# A minibinder against the protein component of ribonuclease P

A helical tyrosine stands out among the lysines and arginines of this site on the ribonuclease P protein component of Desulfotalea psychrophila. Facing it is an 88-residue minibinder. All structures and outcomes here are computed rather than measured, with effects on binding inferred from predicted complexes.

Target sequence: MERYRLPKTAFVRKGWEYDAVYRGGRRLHGVGFTIIYLLNSTENNRLGISVHRKLRGAVKRNRIKRIIRECFRLHRDIFPQKADIVFAVRPGFALSSPEQIRQAVGSLCGTPCGVCNEKA

Starting binder sequence: HKFLSKEQLVKVFRELFEEFDLDFEDFLEYMFDDFYEVYQKSSSLEEAVDKFIEEYGNALKYEYDMDDEMLEEFKQALKRYLKKMAAQ

The predicted pose of the binder on its target:
């Protein structure tokens, strides 16, 4: 399958958009990260990334953001659909490649317990 | 008013992000154009900063895990760096 560059509109960019996701979004908790998502009224999902300040060093923080964005670009379909998404990275985050991100996110979004999905 | 070039603005943000230990290369790739768009529509450096923080300040807080105090410090530092660059 051919991968395309994501347009700027594939990302959460405005302050009020982040606020909406944090206030009303559902949480899926991984090891060292949380997926927060809020259904939007469009056909497309959008990604925002928050990296906790305790993850120190601009180079490290940039690498984390880059691999998350790469995963989203390559595997957009495993993330919550029709939603604004914030990928919140916390201390303890140990994933180091887009493929590791894909597997971790796929486990949370692709195989949530049936009860959690129905209550959502 | 004397308008700063895109290159001058990039230098301002590079220094600012270094002071705050924030990821400048990420900002340059994903958000600098948002600032530049606001800047081009503004009549002063102060207006540009005020409008940018009004529209994008909470995004900065979430992306860089700032509280209100740190965001205000960032805003005031941005104004100082822009004024310093404009005086050169």
């Amino acid at each position: 399958m051919e991968r395309y560059r994501l347009p700027k509109t594939a990302f959460v960019r405005k302050g009020w958009e982040y606020d909406a996701v944090y206030r009303g979004g559902r949480r899926l908790h991984g090891v060292g990260f949380t997926i927060i998502y809020l259904l939007n009224s469009t056909e497309n999902n959008r990604l925002g990334i928050s990296v906790h300040r305790k993850l120190r060093g601009a180079v490290k923080r940039n690498r984390i953001k880059r691999i998350i964005r790469e995963c989203f670009r390559l595997h957009r379909d495993i993330f919550p659909q029709k939603a604004d998404i914030v990928f919140a990275v916390r201390p303890g985050f140990a994933l180091s490649s887009p493929e590791q991100i894909r597997q971790a996110v796929g486990s949370l979004c692709g195989t949530p317990c049936g009860v959690c999905n129905e209550k959502a | 008013h004397k308008f700063l070039s895109k290159e001058q603005l990039v230098k301002v943000f590079r220094e600012l992000f270094e002071e705050f230990d924030l990821d400048f290369e990420d900002f340059l790739e994903y958000m600098f154009d948002d600032f530049y768009e606001v800047y081009q529509k503004s009549s002063s450096l102060e207006e540009a900063v005020d409008k940018f923080i009004e529209e994008y300040g909470n995004a900065l807080k979430y992306e860089y895990d700032m509280d209100d105090e740190m965001l205000e410090e960032f805003k005031q530092a941005l104004k100082r760096y822009l004024k310093k660059m404009a005086a050169q």

The binder's third helix lies across target Tyr18, and the following loop reaches target His52 and Arg53. Its second helix presents aspartates to target Lys8, Arg13, Lys65 and Arg69. Each candidate makes one or more swaps in the parent sequence, meaning the best binder design up to that point.

## The third helix and target Tyr18

The first candidate carries E63Q, replacing a glutamate that rests against target Tyr18 and hydrogen-bonds to it. In silico, the swap should raise affinity greatly, and it enters the parent sequence. Binder Gln63 stays against the ring without the hydrogen bond, while binder Asp21 gains a salt bridge to target Arg61. A neutral amide is probably easier to withdraw from water at this spot than a carboxylate.

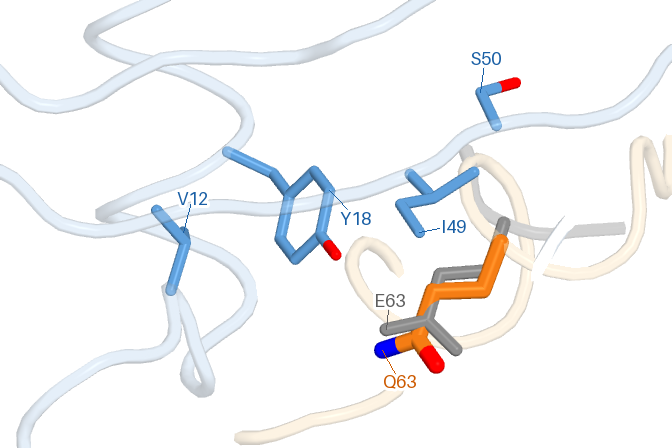
E63Q beside target Val12, Tyr18, Ile49 and Ser50, with the old side chain gray, the new one orange and target residues blue. Here and below, any dashes link polar atoms that lie close in one sampled model; some don't hold up in repeat predictions, and the text doesn't count them.

N58T replaces an asparagine that touches target Gly15 and Asp19 and hydrogen-bonds to the latter. The modeled complex suggests that the swap loosens binding relative to the parent sequence. Threonine keeps only the Gly15 contact, perhaps because its short, branched side chain cannot bring a donor to the aspartate.

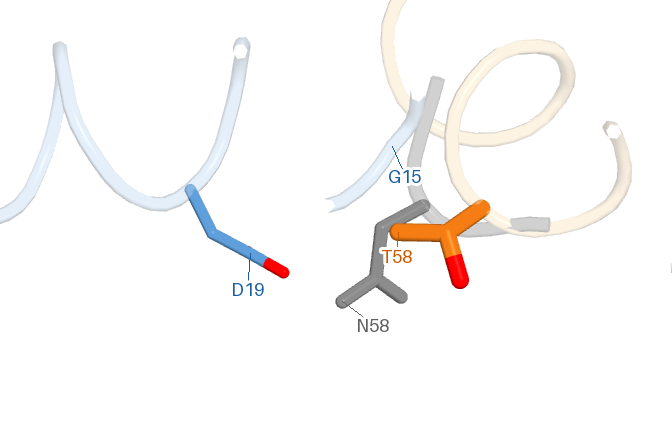
N58T with target Gly15 and Asp19.

Y62H alters a tyrosine that nestles against target Tyr18, Asp19 and Tyr22, hydrogen-bonding to Asp19 and, through its backbone, to target Ser50. If histidine is introduced, the predicted verdict is impaired binding. The hydrogen bonds and aromatic contacts survive, but the close fit against Asp19 does not. The smaller ring may cover this surface less completely.

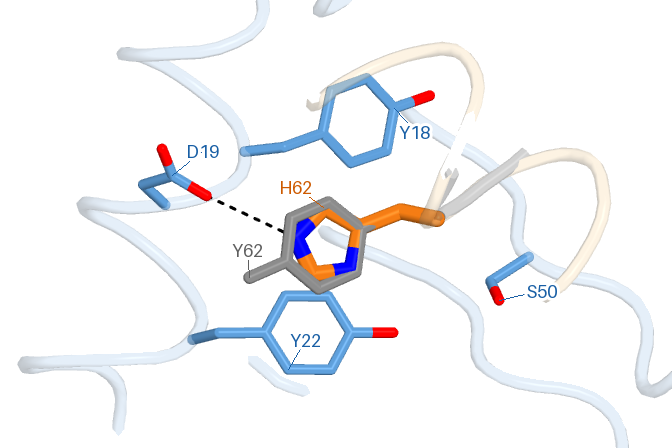
Y62H among target Tyr18, Asp19, Tyr22 and Ser50.

A59Y puts a tyrosine where an alanine meets target Tyr18. Modeled with the target, this variant appears to be a far weaker binder. The new ring touches target Arg13 as well as Tyr18, but salt bridges to target Arg61 and Lys65 disappear as others form. A plausible reading is that bulk at this close approach shifts the whole binder. Of the swaps so far, only E63Q is retained.

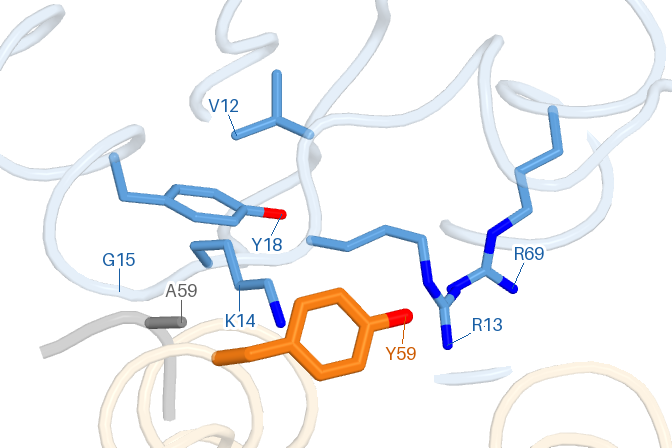
A59Y near target Arg13, Lys14, Gly15 and Tyr18.

## The second helix and the surface around target His52

The next candidate combines D33K, Y62L and D65E. In the parent sequence, binder Asp33 pairs with target Lys8, binder Tyr62 sits against target Tyr18, Asp19 and Tyr22, and binder Asp65 hydrogen-bonds to target His52 and the Arg53 backbone. Recognition is predicted to be far poorer, and the candidate is dropped. The model cannot place this binder reliably, so there are no new contacts to interpret and no single swap to blame.

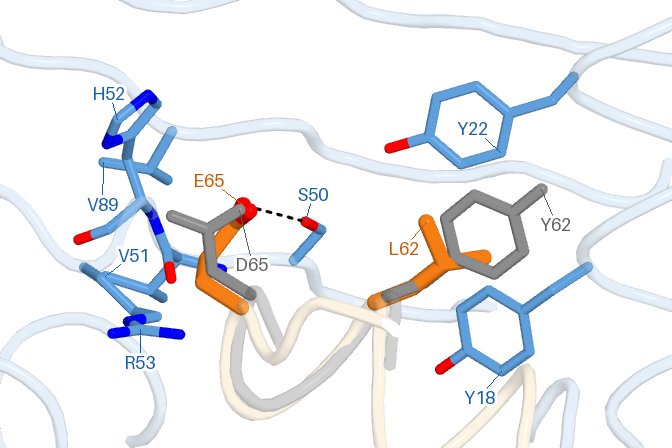
D65E and Y62L with target Tyr18, Tyr22, Ser50, His52 and Arg53.

D26W replaces an aspartate that forms salt bridges with target Lys65 and Arg69. By computation, affinity should stay about the same, and the parent sequence stands. Tryptophan lies against both basic residues and also reaches target Phe11 and Ile49. The added nonpolar contact may roughly repay the lost charge pairing.

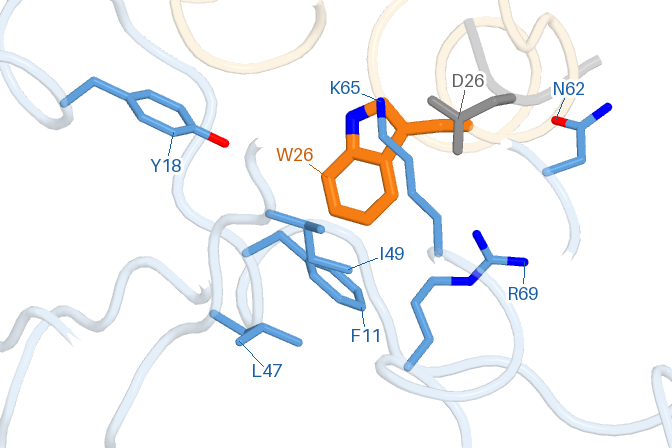
D26W with target Phe11, Ile49, Lys65 and Arg69.

D65F exchanges the loop aspartate that touches and hydrogen-bonds to target His52 and Arg53. The modeled complex suggests slightly tighter binding, and the swap is carried forward. Phenylalanine leans on the same residues without hydrogen bonds, so surface contact can apparently stand in for polar bonding here.

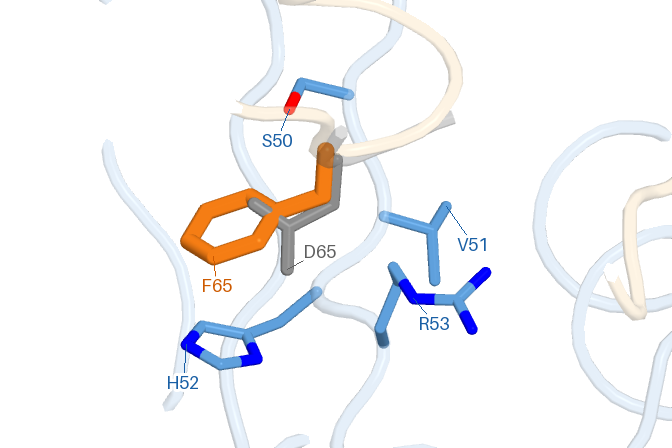
D65F alongside target Ser50, Val51, His52 and Arg53.

Y62R changes the tyrosine lying against target Tyr18, Asp19 and Tyr22. With arginine introduced, the expected verdict is impairment, and tyrosine stays. Arginine preserves the aromatic contacts and the backbone bond to target Ser50 but no longer engages Asp19, despite their opposite charges. As with histidine, the likely shortfall is one of shape.

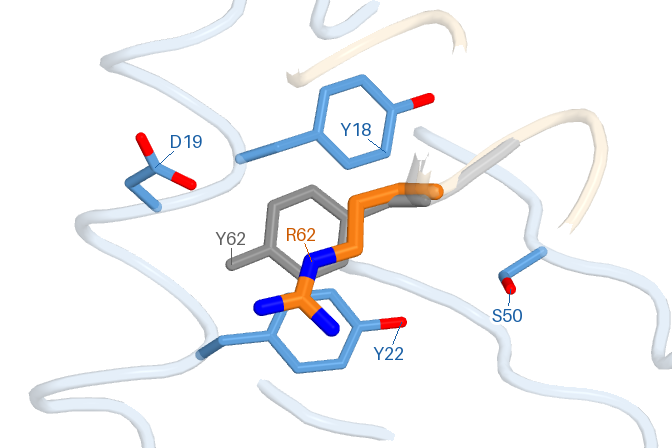
Y62R among target Tyr18, Asp19, Tyr22 and Ser50.

L9A, F65D and D68E arrive together. Binder Leu9 and Asp68 have no lasting contact with the target, while binder Phe65 leans on target His52 and Arg53. In the model this variant seems a stronger binder, and it becomes the parent sequence. The restored aspartate keeps those neighbors and adds hydrogen bonding to Arg53, while binder Ala9 and Glu68 stay out of steady contact. The contacts do not readily explain the gain, especially as phenylalanine was slightly favored on its own, and no one swap can take the credit.

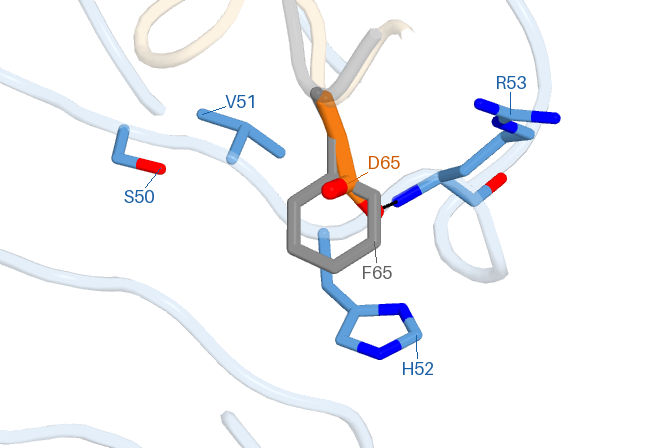
F65D alongside target Ser50, Val51, His52 and Arg53.

## The central face around target Tyr18 and Asp19

N58S replaces the asparagine that touches target Gly15 and both touches and hydrogen-bonds to target Asp19. Predicted recognition is poorer, and the swap is discarded. Serine retains the Gly15 contact and the hydrogen bond but fits less closely against Asp19. Together with threonine, it suggests that the longer amide suits this gap better than a short hydroxyl side chain.

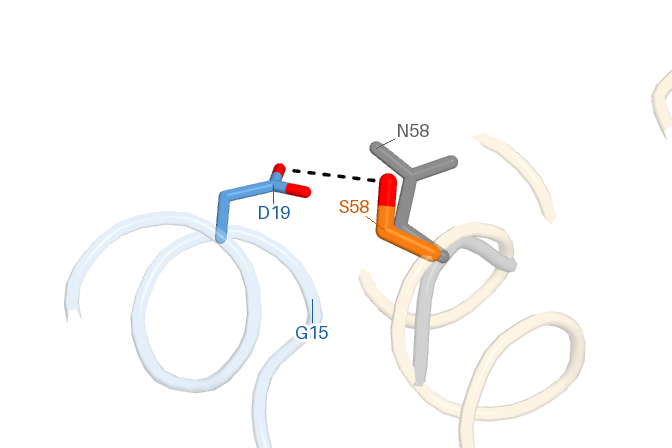
N58S with target Gly15 and Asp19.

Another candidate joins E25L, Y30D and Y62L. Binder Glu25 only grazes target Asn62, binder Tyr30 rests on target Phe11 and Arg69, and binder Tyr62 meets target Tyr18, Asp19 and Tyr22. In silico, the combination should lower affinity sharply, and it is not kept. Binder Leu25 reaches target Asn62, Lys65 and Arg69, but binder Asp30 trades the tyrosine's partners for target Lys8 and Arg13, and binder Leu62 loses target Asp19. Removing both aromatic rings plausibly contributes, though the effects cannot be separated.

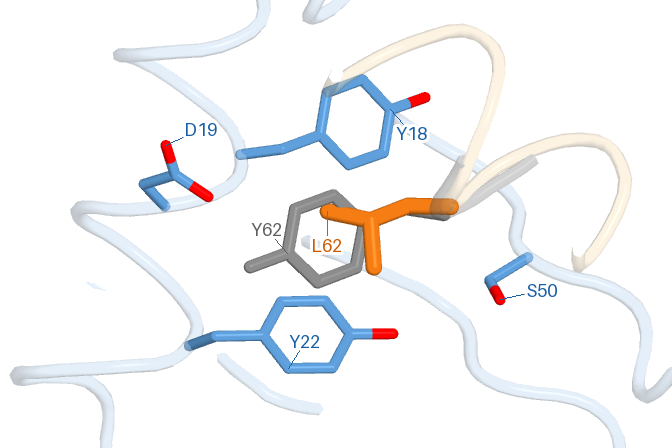
Y62L among target Tyr18, Asp19, Tyr22 and Ser50.

Q63E acts on a glutamine that, in the current parent sequence, touches and hydrogen-bonds to target Tyr18 and shares a backbone hydrogen bond with target Val51. The modeled complex suggests much looser binding, so glutamine remains. Glutamate makes all the same contacts. Because the side chains are nearly identical in shape, this points, as the first candidate does, to a probable cost of charge at this position.

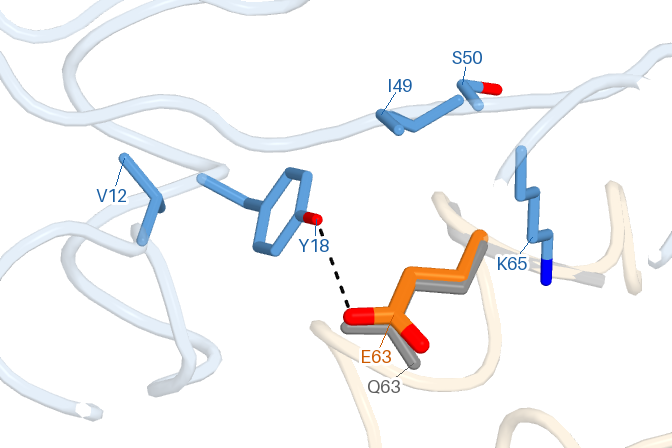
Q63E near target Val12, Tyr18, Ile49, Ser50 and Lys65.

## The loops and the basic rim

D67S replaces a loop aspartate that only brushes target Arg53. If serine is introduced, the computed verdict is a slight improvement, and the swap joins the parent sequence. Serine has no persistent partner on the target, and binder Asp23 loses a contact with target Arg61. These changes leave the small gain unexplained.

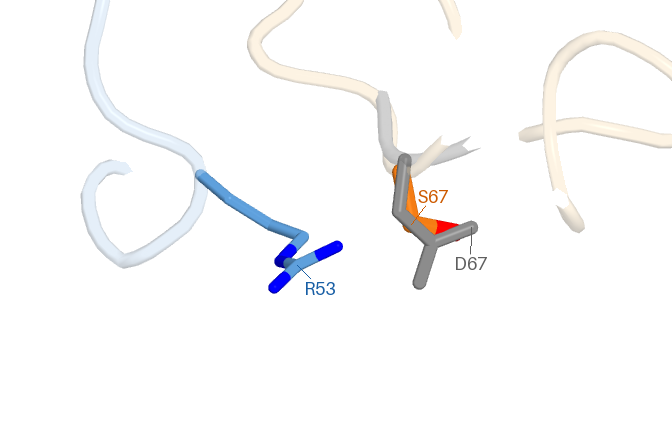
D67S near target Arg53.

D23H alters a loop aspartate that lies against target Ala58 and Asn62 and forms a salt bridge with target Lys65. The modeled variant is seemingly a weaker binder and is set aside. Histidine adds contact with target Val59 and a hydrogen bond to Asn62, but gives up the salt bridge. Negative charge is probably worth more here than the extra contact.

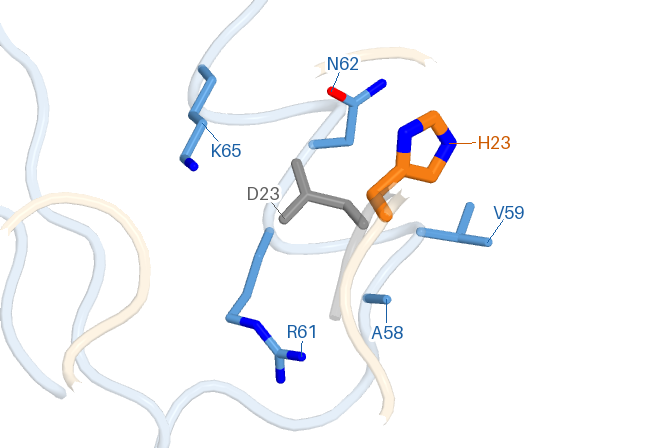
D23H with target Ala58, Val59, Arg61, Asn62 and Lys65.

D34Y replaces the aspartate that pairs with target Lys8 and Arg13. Recognition is predicted to be slightly poorer, so aspartate is retained. Tyrosine lies along both side chains without salt bridges, and that contact may recover much, though not all, of what the charge provides.

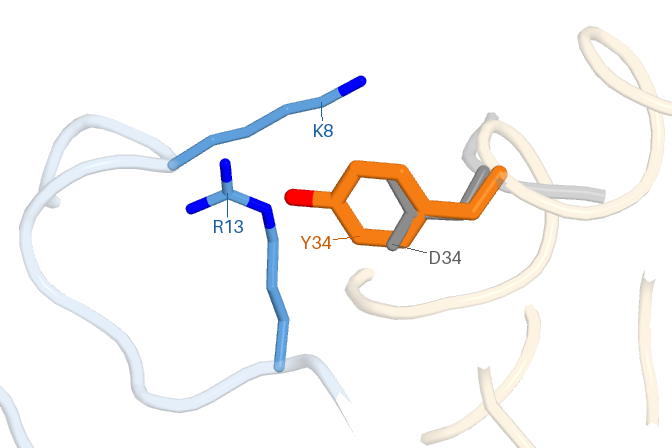
D34Y with target Lys8 and Arg13.

## The binder's helices and target Gly15

F13A, M31G and N58S are made together. Binder Phe13 has no steady target contact, binder Met31 skims target Arg13, and binder Asn58 touches target Gly15 and hydrogen-bonds to target Asp19. In silico, the set should lower affinity slightly, and it is not adopted. Binder Ser58 keeps the asparagine's contacts, while Ala13 and Gly31 of the binder hold none. The backbone bond between binder Gln63 and target Val51 is lost. Smaller side chains might support the helices less well, but the cause cannot be assigned to one swap.

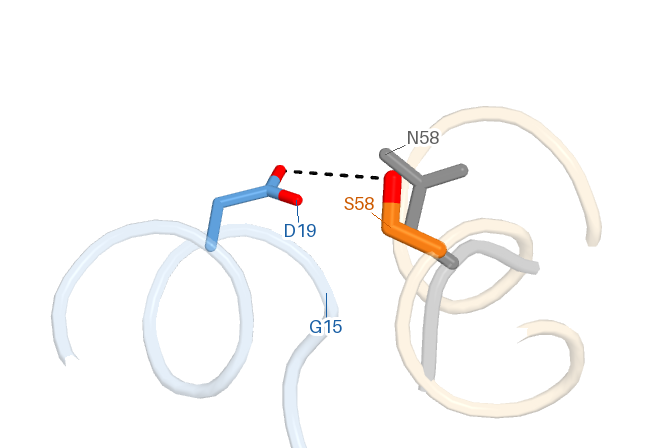
N58S beside target Gly15 and Asp19.

## The whole interface

The best design carries L9A, E63Q, D67S and D68E, with position 65 back at aspartate. Its interface is modeled with confidence, and it is predicted to bind far better than the starting design.

Final binder sequence: HKFLSKEQAVKVFRELFEEFDLDFEDFLEYMFDDFYEVYQKSSSLEEAVDKFIEEYGNALKYQYDMSEEMLEEFKQALKRYLKKMAAQ

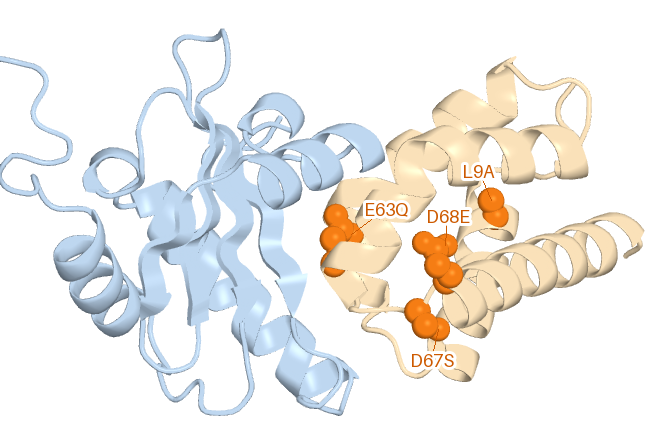
The final complex, with the target pale blue, the binder pale orange and the side chains that differ from the start as orange spheres.

The predictions favor a binder whose third helix fits closely around target Tyr18. The clearest preference is for neutral glutamine over glutamate at binder position 63. Nearby, they favor a small alanine at 59, an asparagine at 58 reaching target Asp19, and a tyrosine at 62 spanning target Tyr18, Asp19 and Tyr22.

Around that center, the models favor aspartate at binder position 23 and, mildly, at 34, each facing basic target residues. Binder Tyr30 covers target Phe11 and Arg69, although its contribution is not tested alone. Binder positions 26 and 65 are more permissive, accepting tryptophan and phenylalanine respectively in place of aspartate, and serine is slightly preferred at 67. The choices predicted to be worth avoiding are a carboxylate at 63, a bulky ring at 59, short hydroxyl side chains at 58, histidine or arginine at 62, and histidine in place of the acid at 23.